Editing a minibinder against a PilN domain-containing protein

A tryptophan stood out at this site on the PilN domain-containing protein of Kluyvera intermedia, sitting where a helix met an exposed strand edge. The starting 80-residue minibinder paired its first strand with that edge and laid its own helix along the target's.

Target sequence: MSQQLAERVQQRNAQRLQSAQLRQRQAGRQKTQAWSSRLTQLAEKLPAPAWLTALSYRDGVLSLTGTLTQFSAFSILDEGFASVADFLSGQAEKIQRDSEGLWLFEYQLREDVGYETP

Starting binder: QNFSITAEAGIDKKTGLPYFEKENFFSFVVEDKHVAAKFKGNGYPEFVSLDGEPFTEEEIEDLLELSEDLYDFFERVRPQ

Modelled complex:
Amino acid sequence: MSQQLAERVQQRNAQRLQSAQLRQRQAGRQKTQAWSSRLTQLAEKLPAPAWLTALSYRDGVLSLTGTLTQFSAFSILDEGFASVADFLSGQAEKIQRDSEGLWLFEYQLREDVGYETP
Amino acid sequence: QNFSITAEAGIDKKTGLPYFEKENFFSFVVEDKHVAAKFKGNGYPEFVSLDGEPFTEEEIEDLLELSEDLYDFFERVRPQ
Repeated sequence: MSQQLAERVQQRNAQRLQSAQLRQRQAGRQKTQAWSSRLTQLAEKLPAPAWLTALSYRDGVLSLTGTLTQFSAFSILDEGFASVADFLSGQAEKIQRDSEGLWLFEYQLREDVGYETP
Repeated sequence: QNFSITAEAGIDKKTGLPYFEKENFFSFVVEDKHVAAKFKGNGYPEFVSLDGEPFTEEEIEDLLELSEDLYDFFERVRPQ
């Protein structure tokens, strides 16, 4: 009787640990899949006269570095990036014309905090 | 949260143009482990734990998937 009880407690503890590990694994996979969707949307919104050379994400801020061949493409990029899910409207931190006649830019998007308002 | 990503184009020294290949340098930091990942040695990334804790198999799978997503992204957004 007491040996069967101890075995049941050990089985319940093992099940709780396994369930916690599965939940942690699923959370990690969900984060990875969220970035796949975010990267796909960013690429889709980038207008043809633009390309990116760097991406940085830290503390809820996504920073994109790139080049425009035409300054007129910036407004298209700005509107497109405003529609990317999970992010608030962004803004250019820097736009400069280089010696080659291209427009270098840094653009920041802030992650939308996922709370639903009551 | 200490999750962060950094990815930069490599620069072709002969042309000066950006390029991204799987053998190029990518780095990113994952919150629970300070990770640098470099694609050295032609096709296999190195994942380095900056705080010394080993990666689980699940963490390695997530890092590999993220690195592939970053590679595919930069292939789409590079100059034509």

All structures and outcomes here came from computation, not experiment. Each step edited the current lead, meaning the best binder so far.

Step 1. A9L+F73M changed a strand alanine paired with target Thr53 and a helix phenylalanine nestled among target Leu39, Leu42, Ala43, Leu52 and Leu55. Predicted affinity fell sharply, and no reliable pose emerged. Methionine may have filled that hydrophobic pocket poorly, or leucine crowded the strand.

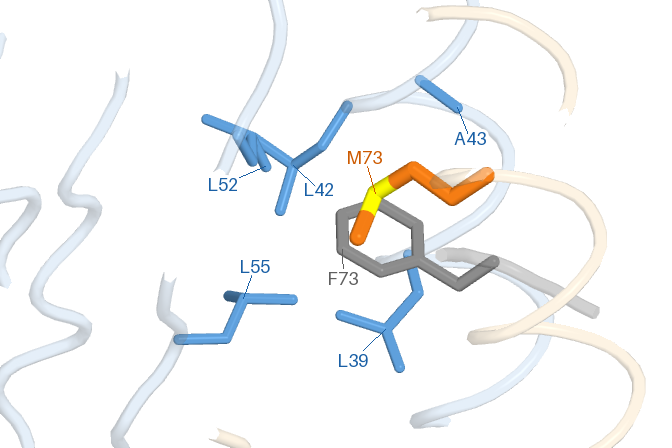
F73M among target Leu39, Leu42, Ala43, Leu52 and Leu55, with the old side chain gray, the new orange and the target blue. Each close-up shows one of several predicted models, with close polar atoms joined by dashes; the discussion ignores those that don't recur across predictions.

Step 2. Q1N+S4F+F74M altered the terminus near target Lys31, a strand serine against target Arg58, and a helix ring covering target Thr53, Ala54 and Leu55. The computed verdict was destabilizing for binding. Met74 kept only Thr53, and backbone hydrogen bonds to target Leu55 and Tyr57 disappeared, suggesting loosened strand pairing.

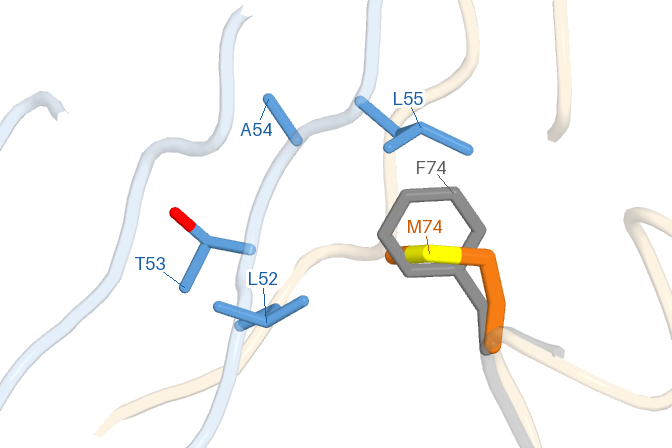
F74M beside target Leu52 through Leu55.

Step 3. F3L+I5A+F73P replaced two strand residues touching target Trp35, along with the pocket phenylalanine. This binder was predicted to grip far worse and could not be placed reliably. Proline probably disrupted the helix, while the smaller strand residues offered less hydrophobic surface.

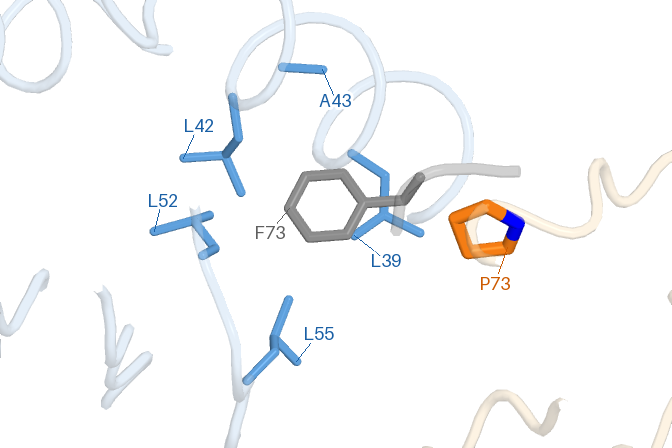
F73P overlaid on the earlier pose, near target Leu39, Leu42 and Leu52.

Step 4. F26K+D32N+H34E involved three positions without stable target contacts. Modelling suggested essentially unchanged binding, so the starting design remained the current lead. Glu34 grazed target Gln24 and binder Glu53 gained a salt bridge to target Arg25, apparently adding little at the rim.

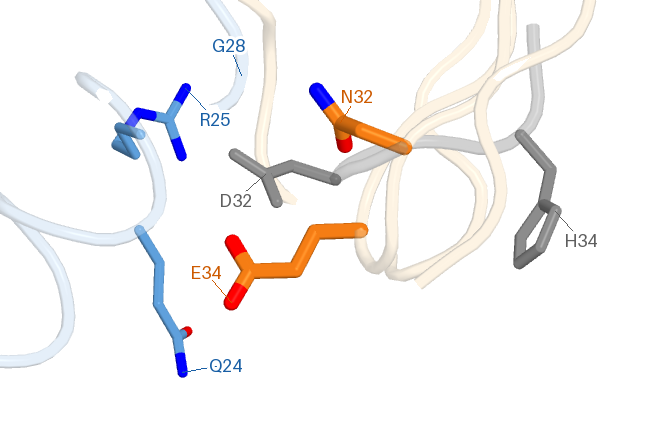
D32N+H34E near target Gln24, Arg25 and Gly28, with the old binder overlaid on the new pose.

Step 5. E58D+D62P+L66G changed two helix acids facing target Arg25 and a leucine against target Trp35. In silico, affinity dropped steeply, with no dependable pose. Proline and glycine both tend to destabilize helices, which probably compounded the removal of a salt-bridging acid and a hydrophobic side chain.

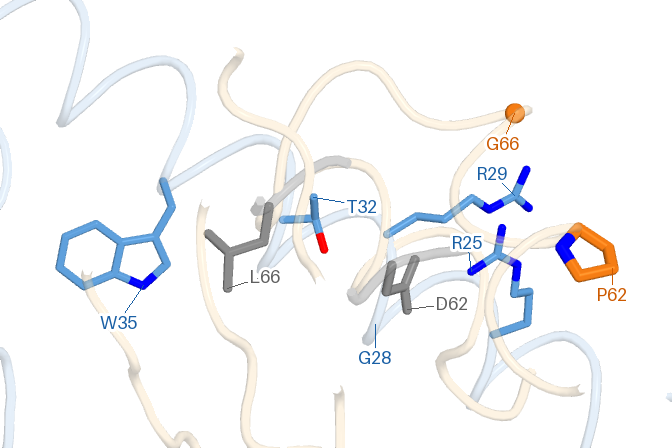
D62P+L66G overlaid on the earlier pose, near target Arg25, Thr32 and Trp35.

Step 6. F3L+E8R+E31D replaced a ring against target Trp35 and Tyr57, a strand glutamate grazing target Thr53 and Ala54, and a loop acid without lasting contacts. The predicted effect was stabilizing, and this became the current lead. Leu3 only brushed its partners, Arg8 rested on target Ala54, and Asp31 grazed target Gln24. Binder Ile5 and Leu70 gained packing against target Tyr57 and Leu55 respectively, so the hydrophobic face may have seated better.

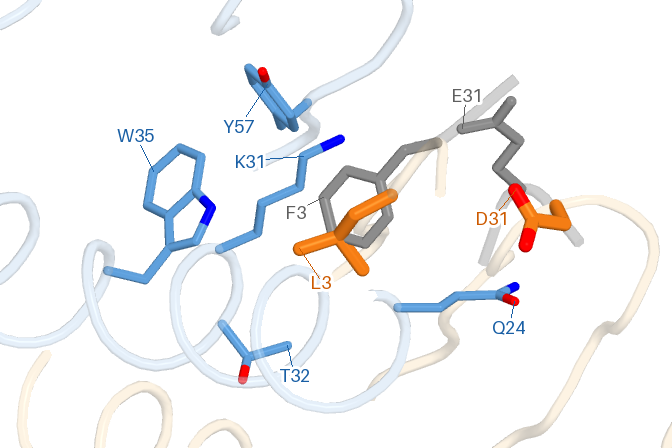
F3L+E31D with target Gln24, Trp35 and Tyr57.

Step 7. R8F+E65Q+V77E changed that arginine, a helix glutamate skimming target Gln33, and a valine against target Ala43, Leu46 and Leu52. The modelled grip was much weaker. Phe8 still met Ala54, but Glu77 lost the valine's packing and backbone hydrogen bond with Leu52. A charge in that nonpolar patch was plausibly costly.

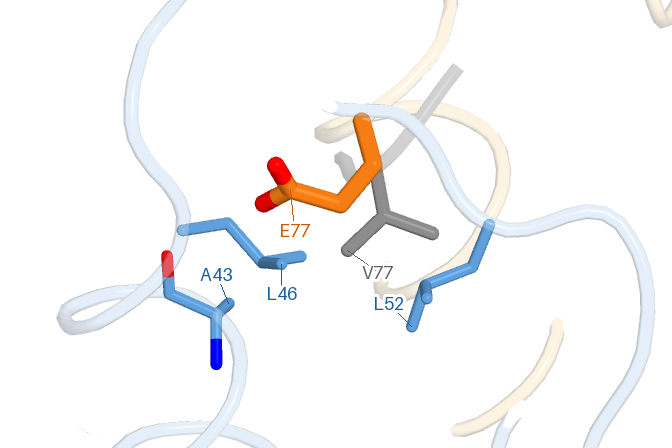
V77E beside target Ala43, Leu46 and Leu52.

Step 8. I11H+F74S replaced a strand isoleucine on target Thr53 and the ring spanning target Thr53 to Leu55. The calculation pointed to far poorer binding. Neither new residue held a contact. Binder Phe20 reached target Leu52 and Thr53, but apparently could not replace the lost nonpolar cover.

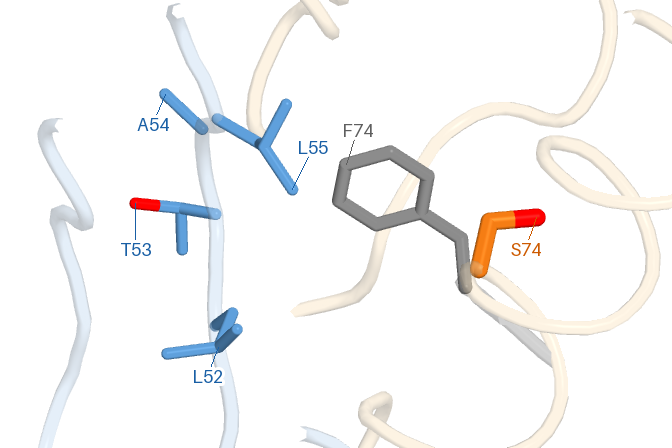
F74S with target Leu52 through Leu55.

Step 9. L66S+F74S+R76Y altered helix residues touching, respectively, target Thr32 and Trp35, Thr53 to Leu55, and Ala43 and Glu44. Computed affinity declined greatly, leaving no trustworthy pose. The two serines probably stripped too much hydrophobic surface from the helix, though the tyrosine's role could not be separated.

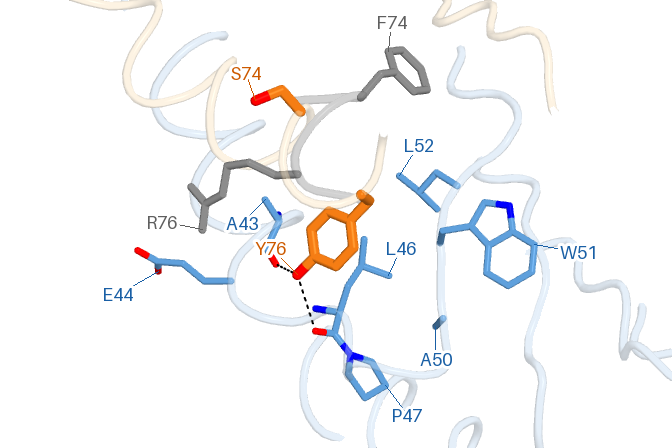
F74S+R76Y near target Ala43, Glu44, Trp51 and Leu52.

Step 10. E58R+L66F+R76E changed a salt-bridge partner of target Arg25, the leucine on target Thr32 and Trp35, and the arginine on target Ala43 and Glu44. The verdict was a predicted weakening. The pose shifted and Arg58 merely grazed target Gly28, while Phe66 kept both partners and Glu76 kept Ala43. Repulsion from Arg25 may have contributed.

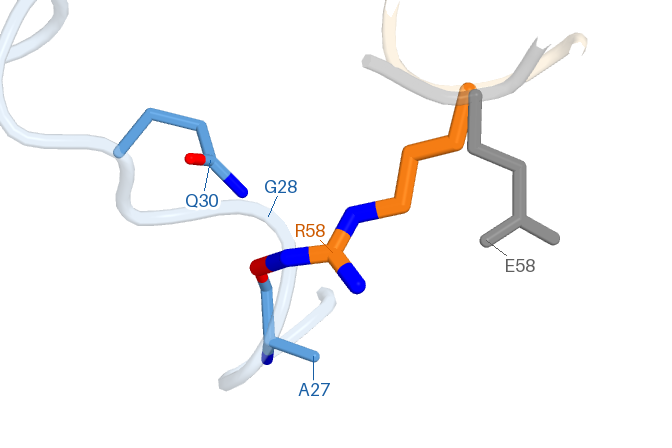
E58R near target Ala27, Gly28 and Gln30, with the old binder overlaid on the new pose.

Step 11. Q1D+S4R+I5S replaced the glutamine bonded to target Lys31, the serine on target Arg58, and the isoleucine among target Trp35, Leu55 and Tyr57. This binder was expected to hold far less well. All three positions lost contact, the pose moved, and backbone bonds to target Thr53, Leu55 and Tyr57 vanished. Ile5 had probably helped keep the strands aligned.

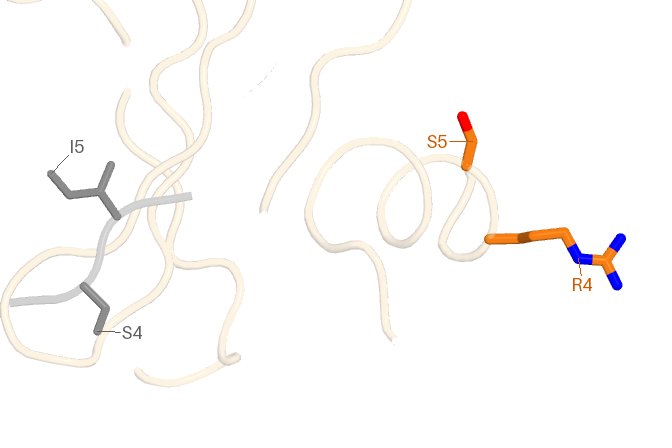
S4R+I5S, with the old binder overlaid on the new pose and no target residues drawn.

Step 12. Q1R+R76V+R78P changed the same glutamine, the arginine on target Ala43 and Glu44, and a loop arginine brushing target Trp51. Modelling suggested much poorer binding. Arg1 retained the backbone bond to target Lys31, but Val76 and Pro78 made no lasting contacts, and binder Val77 left Ala43. The helix end may have been distorted.

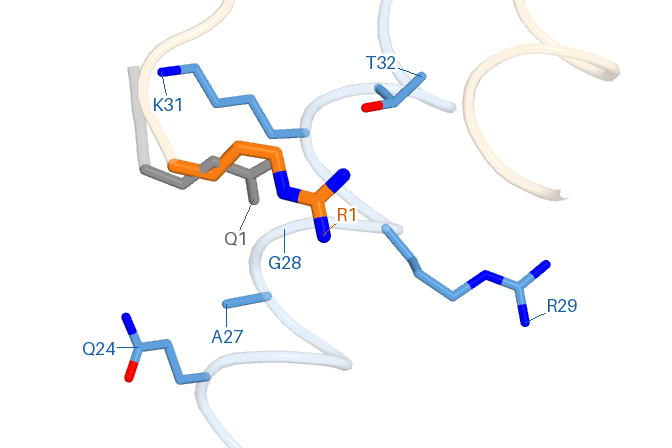
Q1R near target Gly28, Lys31 and Thr32.

Step 13. L3F+D69E replaced the leucine skimming target Trp35 and Tyr57 and a helix aspartate on target Ser36. Predicted affinity fell far below the current lead's. Phe3 pressed against both aromatics and Glu69 hydrogen-bonded to Ser36, so local contacts did not explain the drop. Packing lost elsewhere, at target Thr32, Thr53 and Leu55, hinted at poorer seating.

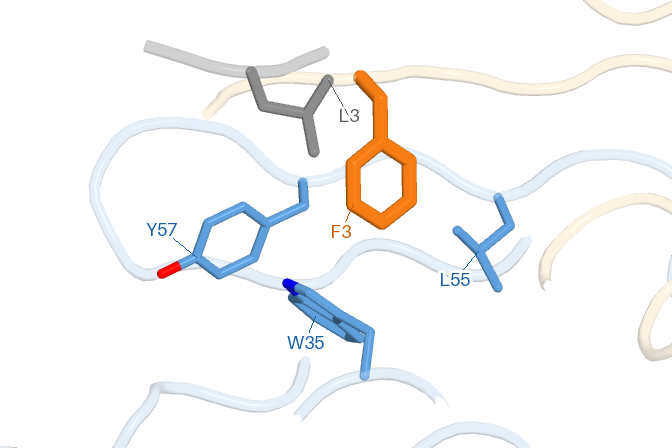
L3F beside target Trp35, Leu55 and Tyr57, with the old binder overlaid on the new pose.

Step 14. Q1E+P79S altered the glutamine bonded to target Lys31 and a loop proline against target Trp51. The computed effect was strongly destabilizing. Glu1 touched Lys31 without the hydrogen bond, and Ser79 left Trp51. Proline rings stack well on tryptophan, so both ends of the chain may have lost an anchor.

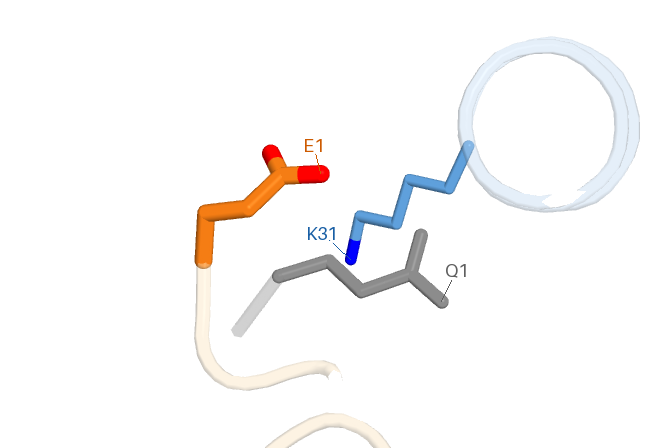
Q1E beside target Lys31, with the old binder overlaid on the new pose.

Step 15. L3M+A7R+E65N changed the leucine near target Trp35 and Tyr57, an alanine backbone-paired with target Leu55, and the glutamate near target Gln33. The predicted grip was far worse. In a shifted pose, Met3 engaged both aromatics and took over binder Ile5's backbone bond to Tyr57, while Arg7 lost the Leu55 pairing. Arginine was perhaps too bulky there.

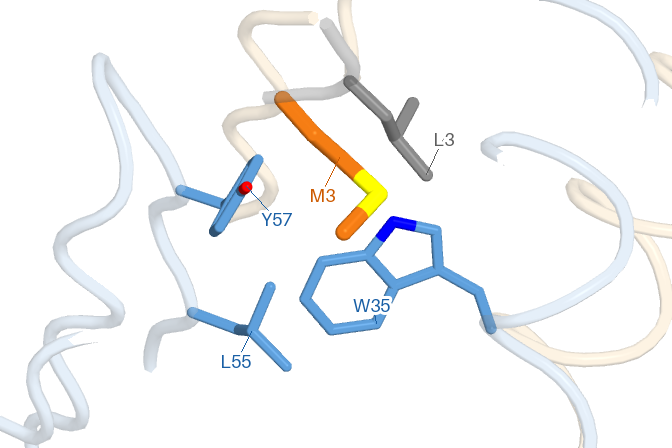
L3M beside target Trp35, Leu55 and Tyr57, with the old binder overlaid on the new pose.

Step 16. R8E+A9V changed the arginine on target Ala54 and the alanine backbone-paired with target Thr53. The calculation indicated better binding, making this the current lead. Glu8 kept the Ala54 contact, and Val9 added packing on Thr53 while preserving the hydrogen bond, although binder Pro18 lost its Thr53 contact. Valine's preference for strands may have helped, but neither edit was tested alone.

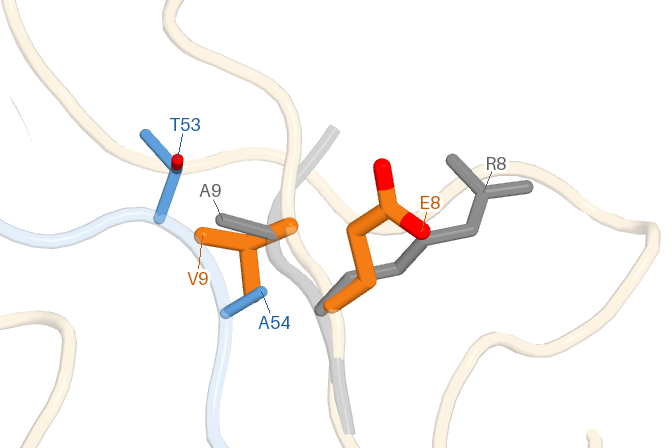
R8E+A9V against target Thr53 and Ala54.

Step 17. E58Q+E59Q+V77W replaced an acid bridging to target Arg25, its noncontacting neighbor, and the valine against target Ala43, Leu46 and Leu52. In silico, affinity declined sharply, and no pose was reliable. Tryptophan may have overfilled the valine's niche, and glutamine could not supply the salt bridge.

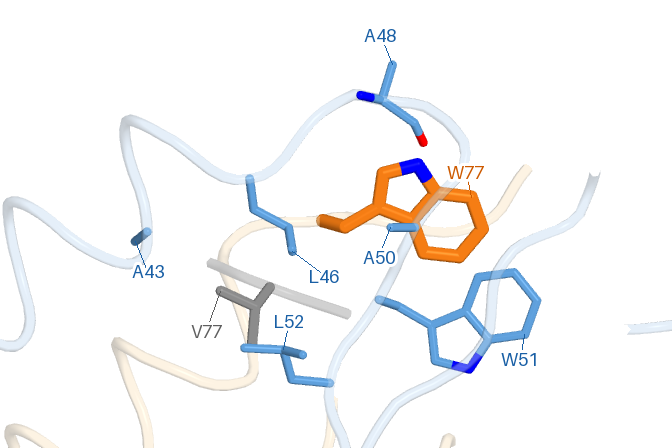
V77W overlaid on the earlier pose, near target Ala43, Leu46, Trp51 and Leu52.

The best design came from step 16 and was predicted to bind far better than the start. It carried F3L+A9V+E31D, since position 8 had returned to glutamate.

Final binder: QNLSITAEVGIDKKTGLPYFEKENFFSFVVDDKHVAAKFKGNGYPEFVSLDGEPFTEEEIEDLLELSEDLYDFFERVRPQ

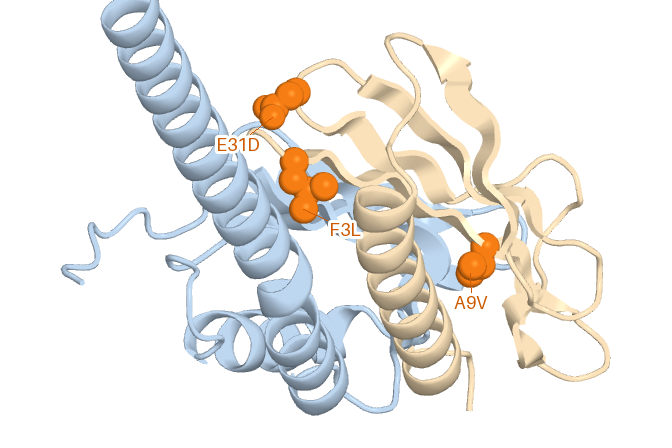
The final complex, with the target pale blue, the binder pale orange and side chains differing from the start as orange spheres.

Overall, the predictions favored a binder strand backbone-paired with target Tyr57, Leu55 and Thr53, through a hydrophobic Ile5, a small Ala7 and a branched Val9. Binder Ile11 added cover over Thr53, and both improved designs had leucine at position 3.

On the binder helix, they favored a continuous nonpolar face: Leu66 against target Trp35, Leu70 and aromatic Phe73 among the target's leucines, Phe74 over its strand, and compact Val77 beside target Leu46. At the edges, binder acids Glu58 and Asp62 met target Arg25, and binder Pro79 rested on target Trp51.

Because edits always came in groups, individual preferences remained inferences. The predictions argued against proline or glycine within the helix, polar replacements on the hydrophobic face, bulky residues at binder positions 7 and 77, and removing the negative charge facing target Arg25.